Shaping a nanobody against a bacterial DUF3127 domain-containing protein

An arginine on a strand of the target, a bacterial DUF3127 domain-containing protein, lies within reach of all three binding loops (CDRs) of the starting nanobody. Aromatic and charged residues surround it. All structures and effects here come from computation, not experiment.

Target: MEINGKIVELLPVKSGQSANGEWRKQEYILETDGQYPKKICFMAWGDKIDQFNIKQGETVEVSVDLESREYNGRWYTDVKAWKVSRDGATSESSHSYDGQDYTDQQRPNIDSLDNDVIPF

Starting nanobody: QVQLVESGGGLVQAGGTLKLSCAASGSISAIDEMAWYRQAPGKQRELVASIVRYLPDSYADSVKGRFTISKDNAENTLYLRMNSLKPEDTAVYYCKAYIDLGSGSYDYWGQGTQVTVSS

The two are predicted to dock like this:
């Protein structure tokens, strides 16, 4: 599923400690094009933050996965980026040709399939 | 609010196996991070293993290959299976949960369960 628009805000990176380093999460605000622009909050985890290298003011197409979770009687929807494309230039980072694709398959999400070779 | 209760600790001989459980009072499928920490006498609390949403499971170097973290969303329970236990694994083991909903973030800790490994 793709969303298209301009990055109008980068929210602060959130982090925590892990046994072998630090986990990171960043949220971004995308404003859609058209007569009635809408704002969409989406996120990236870990090395995807650096691989996507999203800057404020960029116009992007973001491939996202949607997943909802319930907490205290309320539903929250995660909009998780797995690919970012830009007009005529791709900032999608390539996974390593030898080890990183295997590492991505260890994660419990479909994103590790990288059919488009997140060309970043 | 999420309450966490650890169980499954005890006395075991070196080379033995234990399985720790951390029962949550609510759904764990919404939680961003669940983790096991441990604290040995006279030492600082250390992270042992973690499950972080959308990321690979992580382990401290001292337990890699011996410990396995897992969770069961239907049972709302986090597990730590500990194989090939050593005397240096002796500690109080704590369960932690972290959730970030955008509007706020929350940490929850259990009370701990004692693990003692005799030589």
């Amino acid at each position: 599923m793709e969303i298209n628009g301009k990055i109008v805000e980068l929210l602060p990176v959130k982090s925590g400690q892990s046994a072998n380093g630090e986990w990171r999460k960043q949220e971004y605000i995308l404003e859609t094009d058209g007569q009635y622009p809408k704002k969409i909050c989406f996120m990236a985890w870990g090395d995807k933050i650096d691989q996507f290298n999203i800057k404020q003011g960029e116009t992007v197409e973001v491939s996202v996965d949607l997943e909802s979770r319930e907490y205290n009687g309320r539903w929250y929807t995660d909009v998780k980026a797995w690919k970012v494309s830009r007009d005529g230039a791709t900032s999608e980072s390539s996974h390593s040709y030898d080890g990183q694709d295997y590492t991505d398959q260890q994660r419990p999400n479909i994103d590790s399939l990288d059919n488009d070779v997140i060309p970043f | 609010q999420v309450q966490l209760v650890e169980s499954g600790g005890g006395l075991v001989q070196a080379g033995g196996t234990l399985k720790l459980s951390c029962a949550a009072s609510g759904s764990i499928s919404a939680i961003d991070e669940m983790a096991w920490y441990r604290q040995a006498p006279g030492k600082q609390r250390e992270l042992v293993a973690s499950i972080v949403r959308y990321l690979p499971d992580s382990y401290a170097d001292s337990v890699k290959g011996r410990f396995t973290i897992s969770k069961d969303n239907a049972e709302n329970t986090l597990y730590l299976r500990m194989n090939s236990l050593k005397p240096e694994d002796t500690a109080v083991y704590y369960c932690k949960a972290y959730i970030d909903l955008g509007s706020g973030s929350y940490d929850y800790w259990g009370q701990g369960t004692q693990v003692t490994v005799s030589s």

That arginine is target Arg69. Numbering is sequential along each chain, and mutations are always in the nanobody.

1. Q: Tyr59 in CDR2 grazes target Ala19 and Asn20, while Leu101 in CDR3 rests on target Tyr71 and Tyr76. Which way does predicted affinity move with Tyr59Asn+Leu101Met? A: Nowhere; it stays about level, and the starting design remains the running best. Met101 also reaches target Arg69, and binder Ser50 hydrogen-bonds to the Ala19 backbone, without evident net benefit.

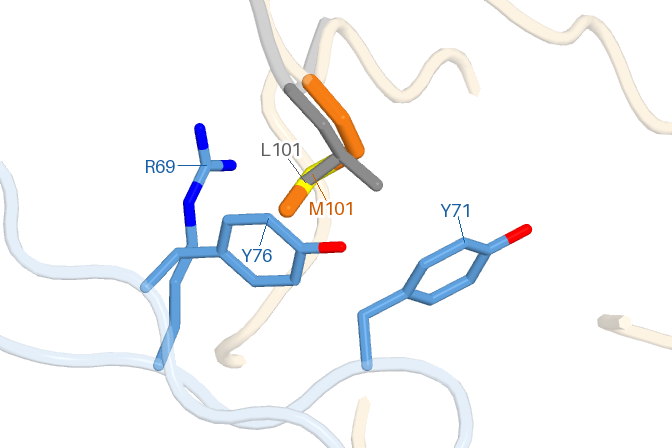
Leu101Met, with the old side chain gray, the new one orange, and target Arg69, Tyr71 and Tyr76 blue. In every panel, a dashed line is a polar contact in that particular model; the text follows the consensus of the predictions, so the two can differ.

2. Q: Tyr54 in CDR2 lies against target Trp45 and Lys80 and hydrogen-bonds to Glu67. Does Tyr54Leu reduce predicted binding? A: Yes, it reduces it. The mutant cannot be placed reliably, so its contacts are unknown. Leucine may be a poor substitute for a flat, polar ring.

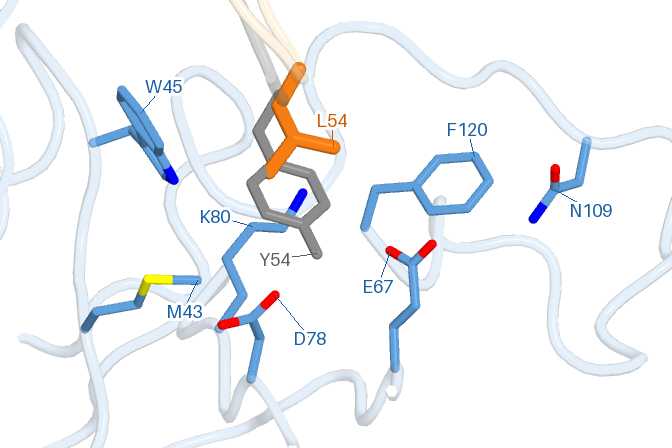
Tyr54Leu with target residues including Trp45, Glu67 and Lys80.

3. Q: Tyr98 in CDR3 leans on target Trp23. How does Tyr98Ser compare with the running best in predicted affinity? A: It matches it closely and is not kept. Serine makes no lasting contact, suggesting that the tyrosine contributes little.

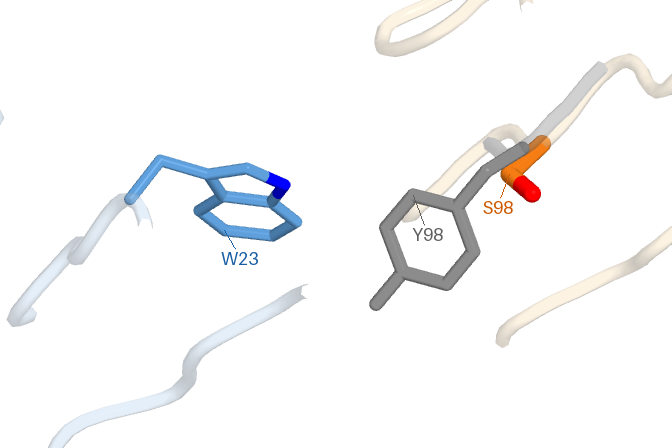
Tyr98Ser with target Trp23.

4. Q: Leu101 sits against target Tyr71 and Tyr76. Is predicted binding gained or reduced with Leu101Ile? A: Gained, and this mutant becomes the running best. Ile101 keeps both tyrosines and adds target Arg69. Binder Arg53 gains contact with Arg69 and a salt bridge to target Asp78, while binder Ser103 meets Tyr76. Methionine also reached Arg69, so isoleucine's branching near the backbone may be what improves the fit.

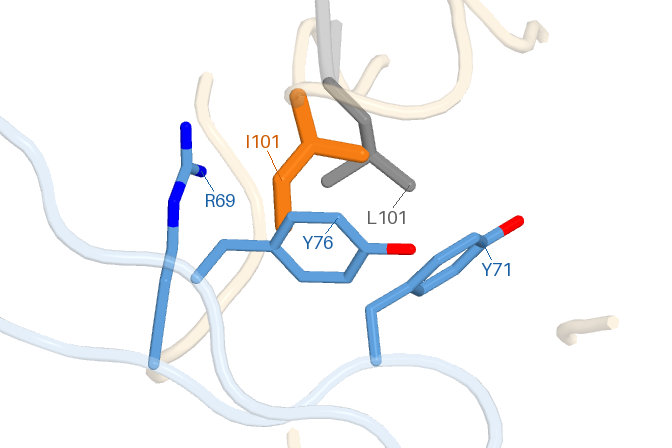
Leu101Ile with target Arg69, Tyr71 and Tyr76.

5. Q: In CDR3, Ile99 touches target Tyr71 and Ser103 touches target Tyr76. Does Ile99Phe+Ser103Lys tend to improve or spoil predicted binding? A: It tends to spoil it. Phe99 still meets Tyr71, but binder Tyr106 no longer does, and Lys103 finds no stable partner. Either larger side chain might unsettle the loop.

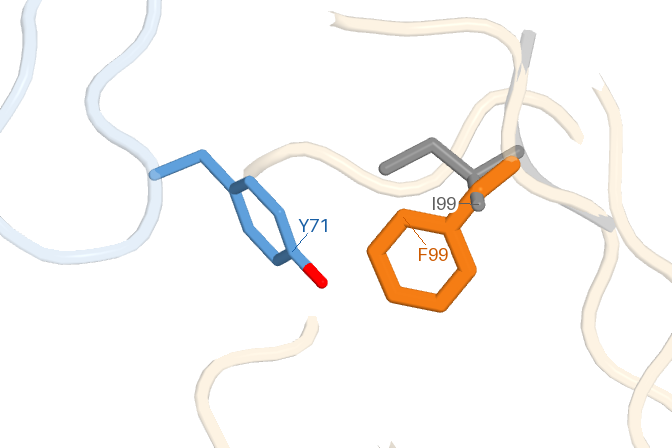
Ile99Phe with target Tyr71, the old binder overlaid on the new pose.

6. Q: Ile99 rests on target Tyr71, and Ser105 in CDR3 brushes target Lys14. Is predicted binding lost with Ile99Ser+Ser105Ala? A: Yes, it declines. Neither new residue holds a contact, and binder Asp100 loses its backbone hydrogen bond to target Lys25. Reduced hydrophobic cover on Tyr71 is a plausible cause, though the mutations are not separated.

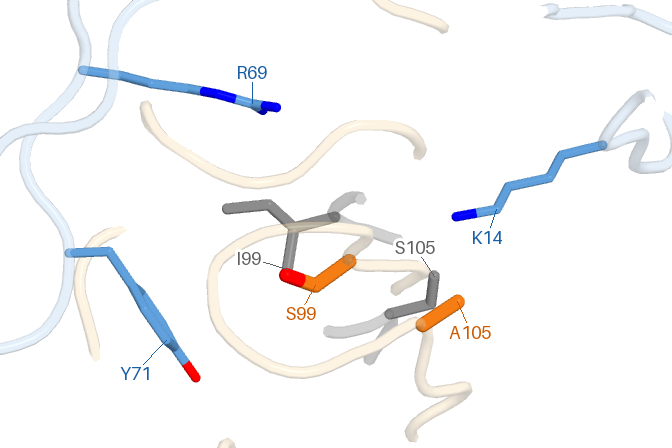
Ile99Ser+Ser105Ala with target Lys14, Arg69 and Tyr71.

7. Q: Ser58 in CDR2 lies against target Ala19 and Asn20, hydrogen-bonding to the Ala19 backbone, and Tyr59 skims both. Which way does predicted affinity move with Ser58Gly+Tyr59Glu? A: Upward, and both mutations carry forward. The new residues hardly touch the target, but binder Ser50 now contacts target Ser18 and bonds to the Ala19 backbone, while the binder Pro56 backbone bonds to Asn20. Glycine may let this target loop settle closer, although glutamate could also contribute.

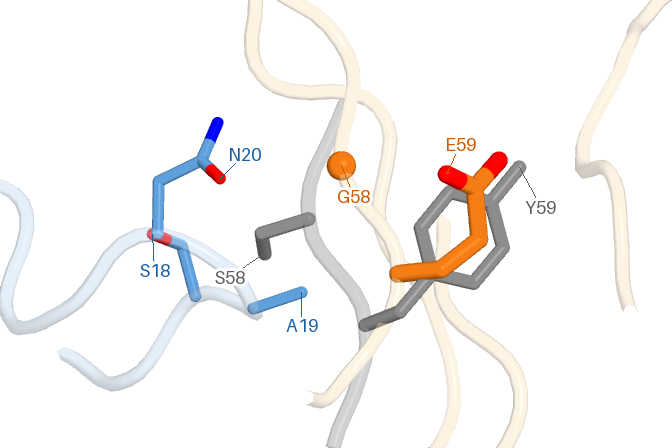
Ser58Gly+Tyr59Glu with target Ser18, Ala19 and Asn20.

8. Q: Asp32 in CDR1 touches target Trp45 and forms a salt bridge with Arg69. Does Asp32Trp reduce predicted binding? A: Yes, it reduces it. Tryptophan spreads across target Trp23, Lys25, Trp45 and Arg69, but the salt bridge disappears and binder Ile101 parts from Arg69. The extra surface probably cannot repay the lost charge pairing.

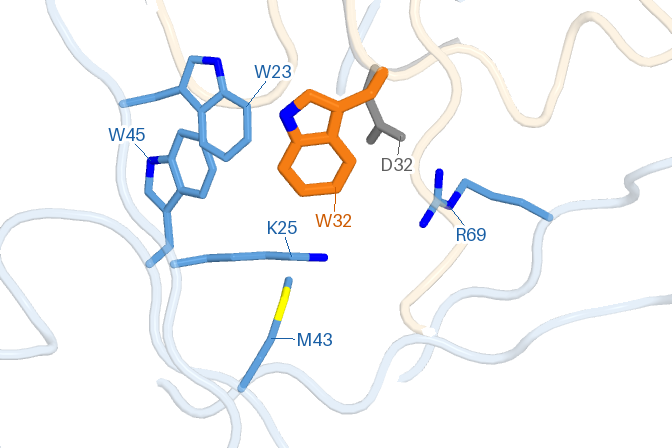
Asp32Trp with target Trp23, Lys25, Trp45 and Arg69, the old binder overlaid on the new pose.

9. Q: Ile101 contacts target Arg69, Tyr71 and Tyr76. How does Ile101Leu compare with the running best in predicted affinity? A: It falls short. Leucine keeps the tyrosines but misses Arg69, and binder Asp32 leaves target Trp45. Since leucine and isoleucine are isomers, shape is the likely difference.

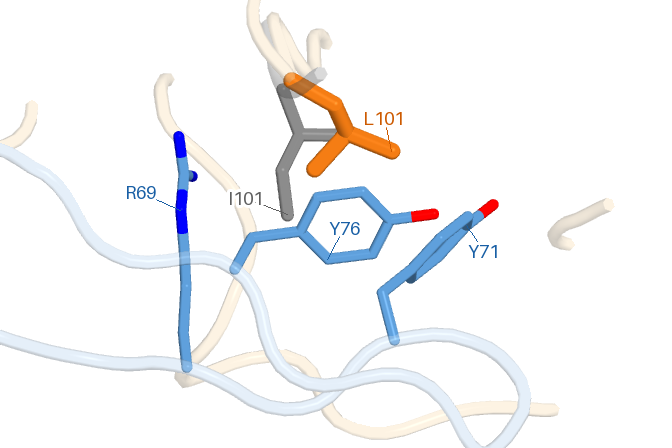
Ile101Leu with target Arg69, Tyr71 and Tyr76.

10. Q: Glu33 in CDR1 hydrogen-bonds to target Trp23. Tyr54 touches target Met43, Trp45 and Lys80 and bonds to Glu67. Is predicted binding gained or reduced with Glu33Leu+Tyr54His? A: Gained, and both join the running best. Leu33 only grazes target Gln17 and Trp23, while His54 keeps a ring against Trp45 and Lys80. Both hydrogen bonds vanish, so the contacts do not explain the gain. Removing a charge from an aromatic patch may help, but neither mutation is tested alone.

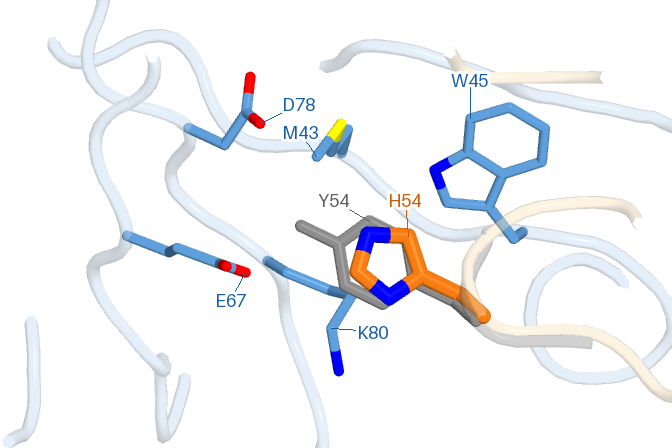
Tyr54His with target Met43, Trp45, Glu67, Asp78 and Lys80.

11. Q: Ile99 meets target Tyr71, and Ile101 meets target Arg69, Tyr71 and Tyr76. Does Ile99Trp+Ile101Trp tend to improve or spoil predicted binding? A: It spoils it badly. Trp99 stays on Tyr71, but Trp101 retains only Tyr76, and binder framework Tyr37 loses its hydrogen bond to target Gln17. Two tryptophans are probably too bulky here.

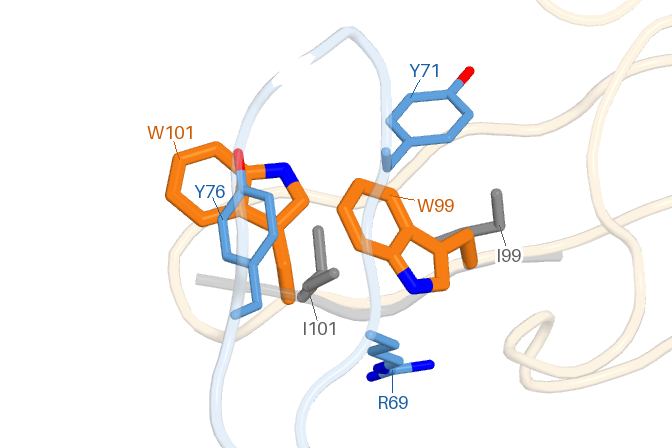
Ile99Trp+Ile101Trp with target Arg69, Tyr71 and Tyr76.

12. Q: Ala30 in CDR1 touches target Arg69 and bonds to it through its own backbone, while Tyr98 leans on target Trp23. Is predicted binding lost with Ala30Lys+Tyr98Thr? A: Yes, it declines. Lys30 keeps alanine's contacts and adds a salt bridge and hydrogen bond to target Glu70. Thr98 leaves Trp23, and binder Tyr37 loses target Gln17. Serine was tolerated at 98 in an earlier design, so the cause is unclear.

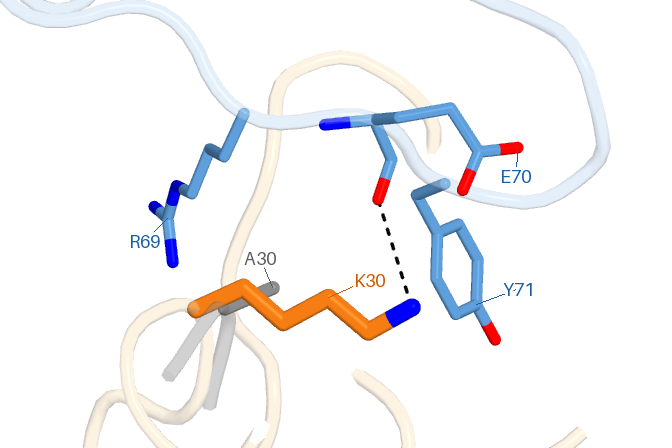
Ala30Lys with target Arg69, Glu70 and Tyr71.

13. Q: Tyr106 in CDR3 lies against target Tyr71. Which way does predicted affinity move with Tyr106Gly? A: Downward. Glycine gives up that contact, and binder Tyr108 loses its hydrogen bond to Tyr71. The ring probably both covers Tyr71 and braces the loop.

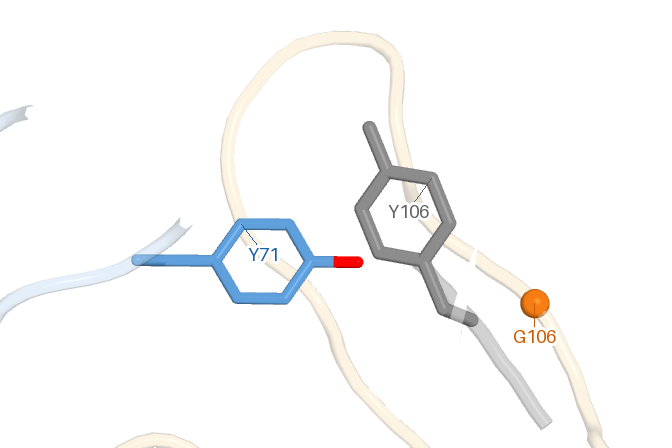
Tyr106Gly with target Tyr71.

14. Q: Glu59 brushes target Ala19, and Ser103 rests on target Tyr76. Does Glu59Lys+Ser103Glu reduce predicted binding? A: Yes, it reduces it. Lys59 remains peripheral, while Glu103 trades Tyr76 for a faint contact with target Arg74. As with lysine earlier, a long charged residue may fit poorly at 103, though the charge reversal at 59 could matter too.

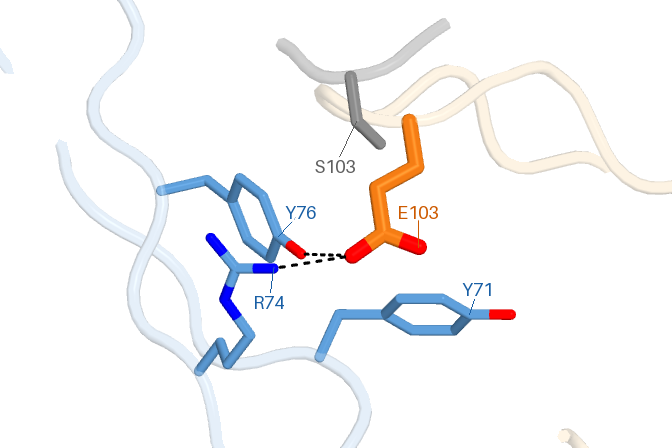
Ser103Glu with target Tyr71, Arg74 and Tyr76.

15. Q: Arg53 in CDR2 forms salt bridges with target Glu67 and Asp78 beside the like-charged Arg69, and Tyr106 touches target Tyr71. How does Arg53Glu+Tyr106Asp compare with the running best in predicted affinity? A: It falls short. Glu53 touches target Trp45 and pairs with Lys80, and Asp106 hydrogen-bonds to Tyr71. Binder Val52 and His54 lose Trp45 and Lys80, respectively. The new bonds apparently cannot replace the lost salt bridges and packing.

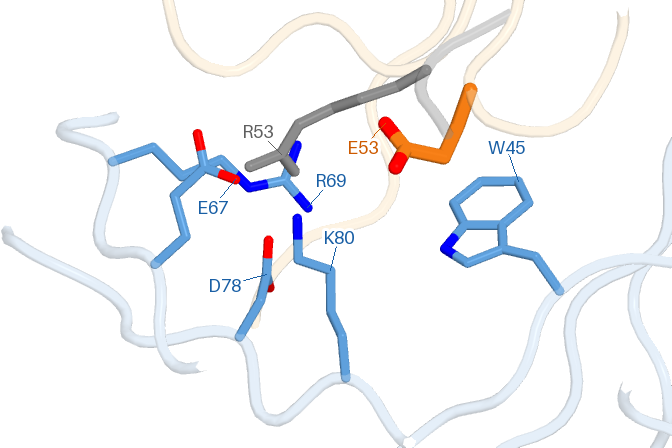
Arg53Glu with target Trp45, Glu67, Arg69, Asp78 and Lys80.

16. Q: Glu59 skims target Ala19. Asp100 in CDR3 forms salt bridges with target Lys14 and Lys25, and its backbone bonds to Lys25 and Arg69. Is predicted binding gained or reduced with Glu59Asn+Asp100Ser? A: Reduced. Asn59 still skims Ala19, and Ser100 hydrogen-bonds to both lysines but cannot balance their charge. The lost salt bridges are the likelier cause, though this pair does not isolate them.

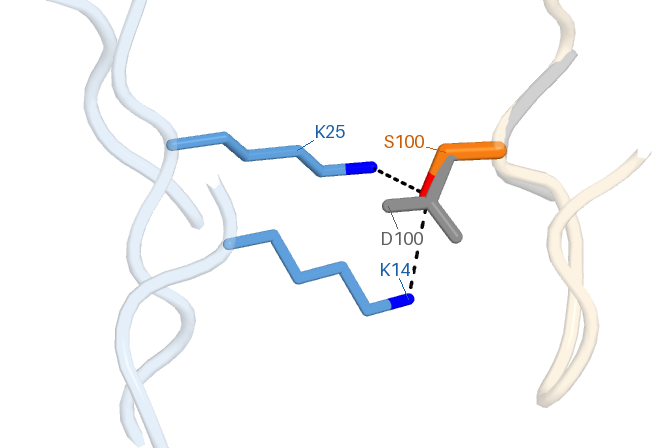
Asp100Ser with target Lys14 and Lys25.

The overall best is mutant 10, carrying Glu33Leu+Tyr54His+Ser58Gly+Tyr59Glu+Leu101Ile. It is predicted to bind far better than the starting nanobody, through a confidently modelled interface.

Final nanobody: QVQLVESGGGLVQAGGTLKLSCAASGSISAIDLMAWYRQAPGKQRELVASIVRHLPDGEADSVKGRFTISKDNAENTLYLRMNSLKPEDTAVYYCKAYIDIGSGSYDYWGQGTQVTVSS

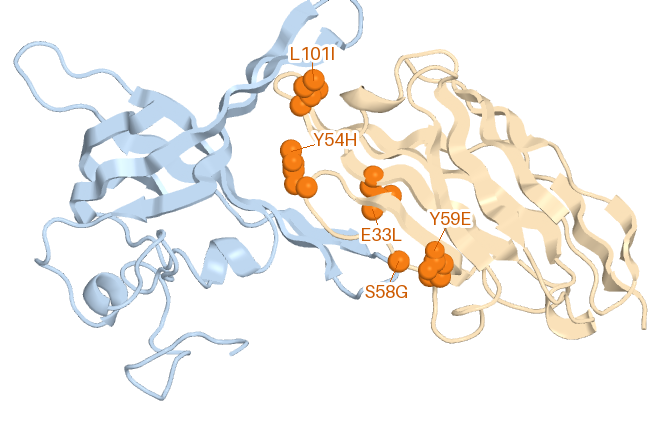
The final complex, with the target pale blue, the binder pale orange, and side chains that differ from the start as orange spheres.

Around target Tyr71 and Tyr76, the predictions favor compact, branched hydrophobic residues at binder positions 99 and 101, with isoleucine preferred to leucine at 101. They also favor a ring at 106 and, less certainly, a small residue at 103.

Charged target residues appear to want opposite charges: binder Asp32 for Arg69, binder Arg53 for Glu67 and Asp78, and binder Asp100 for Lys14 and Lys25. Binder Val52 and Leu55 cover target Trp23 and Trp45, with a polar ring favored at 54. Leu33 with His54, and Gly58 with Glu59, are supported only as pairs.

The predictions argue against paired tryptophans at 99 and 101, stripping side chains away from target Tyr71, and trading established salt bridges for bulk or neutral hydrogen bonds.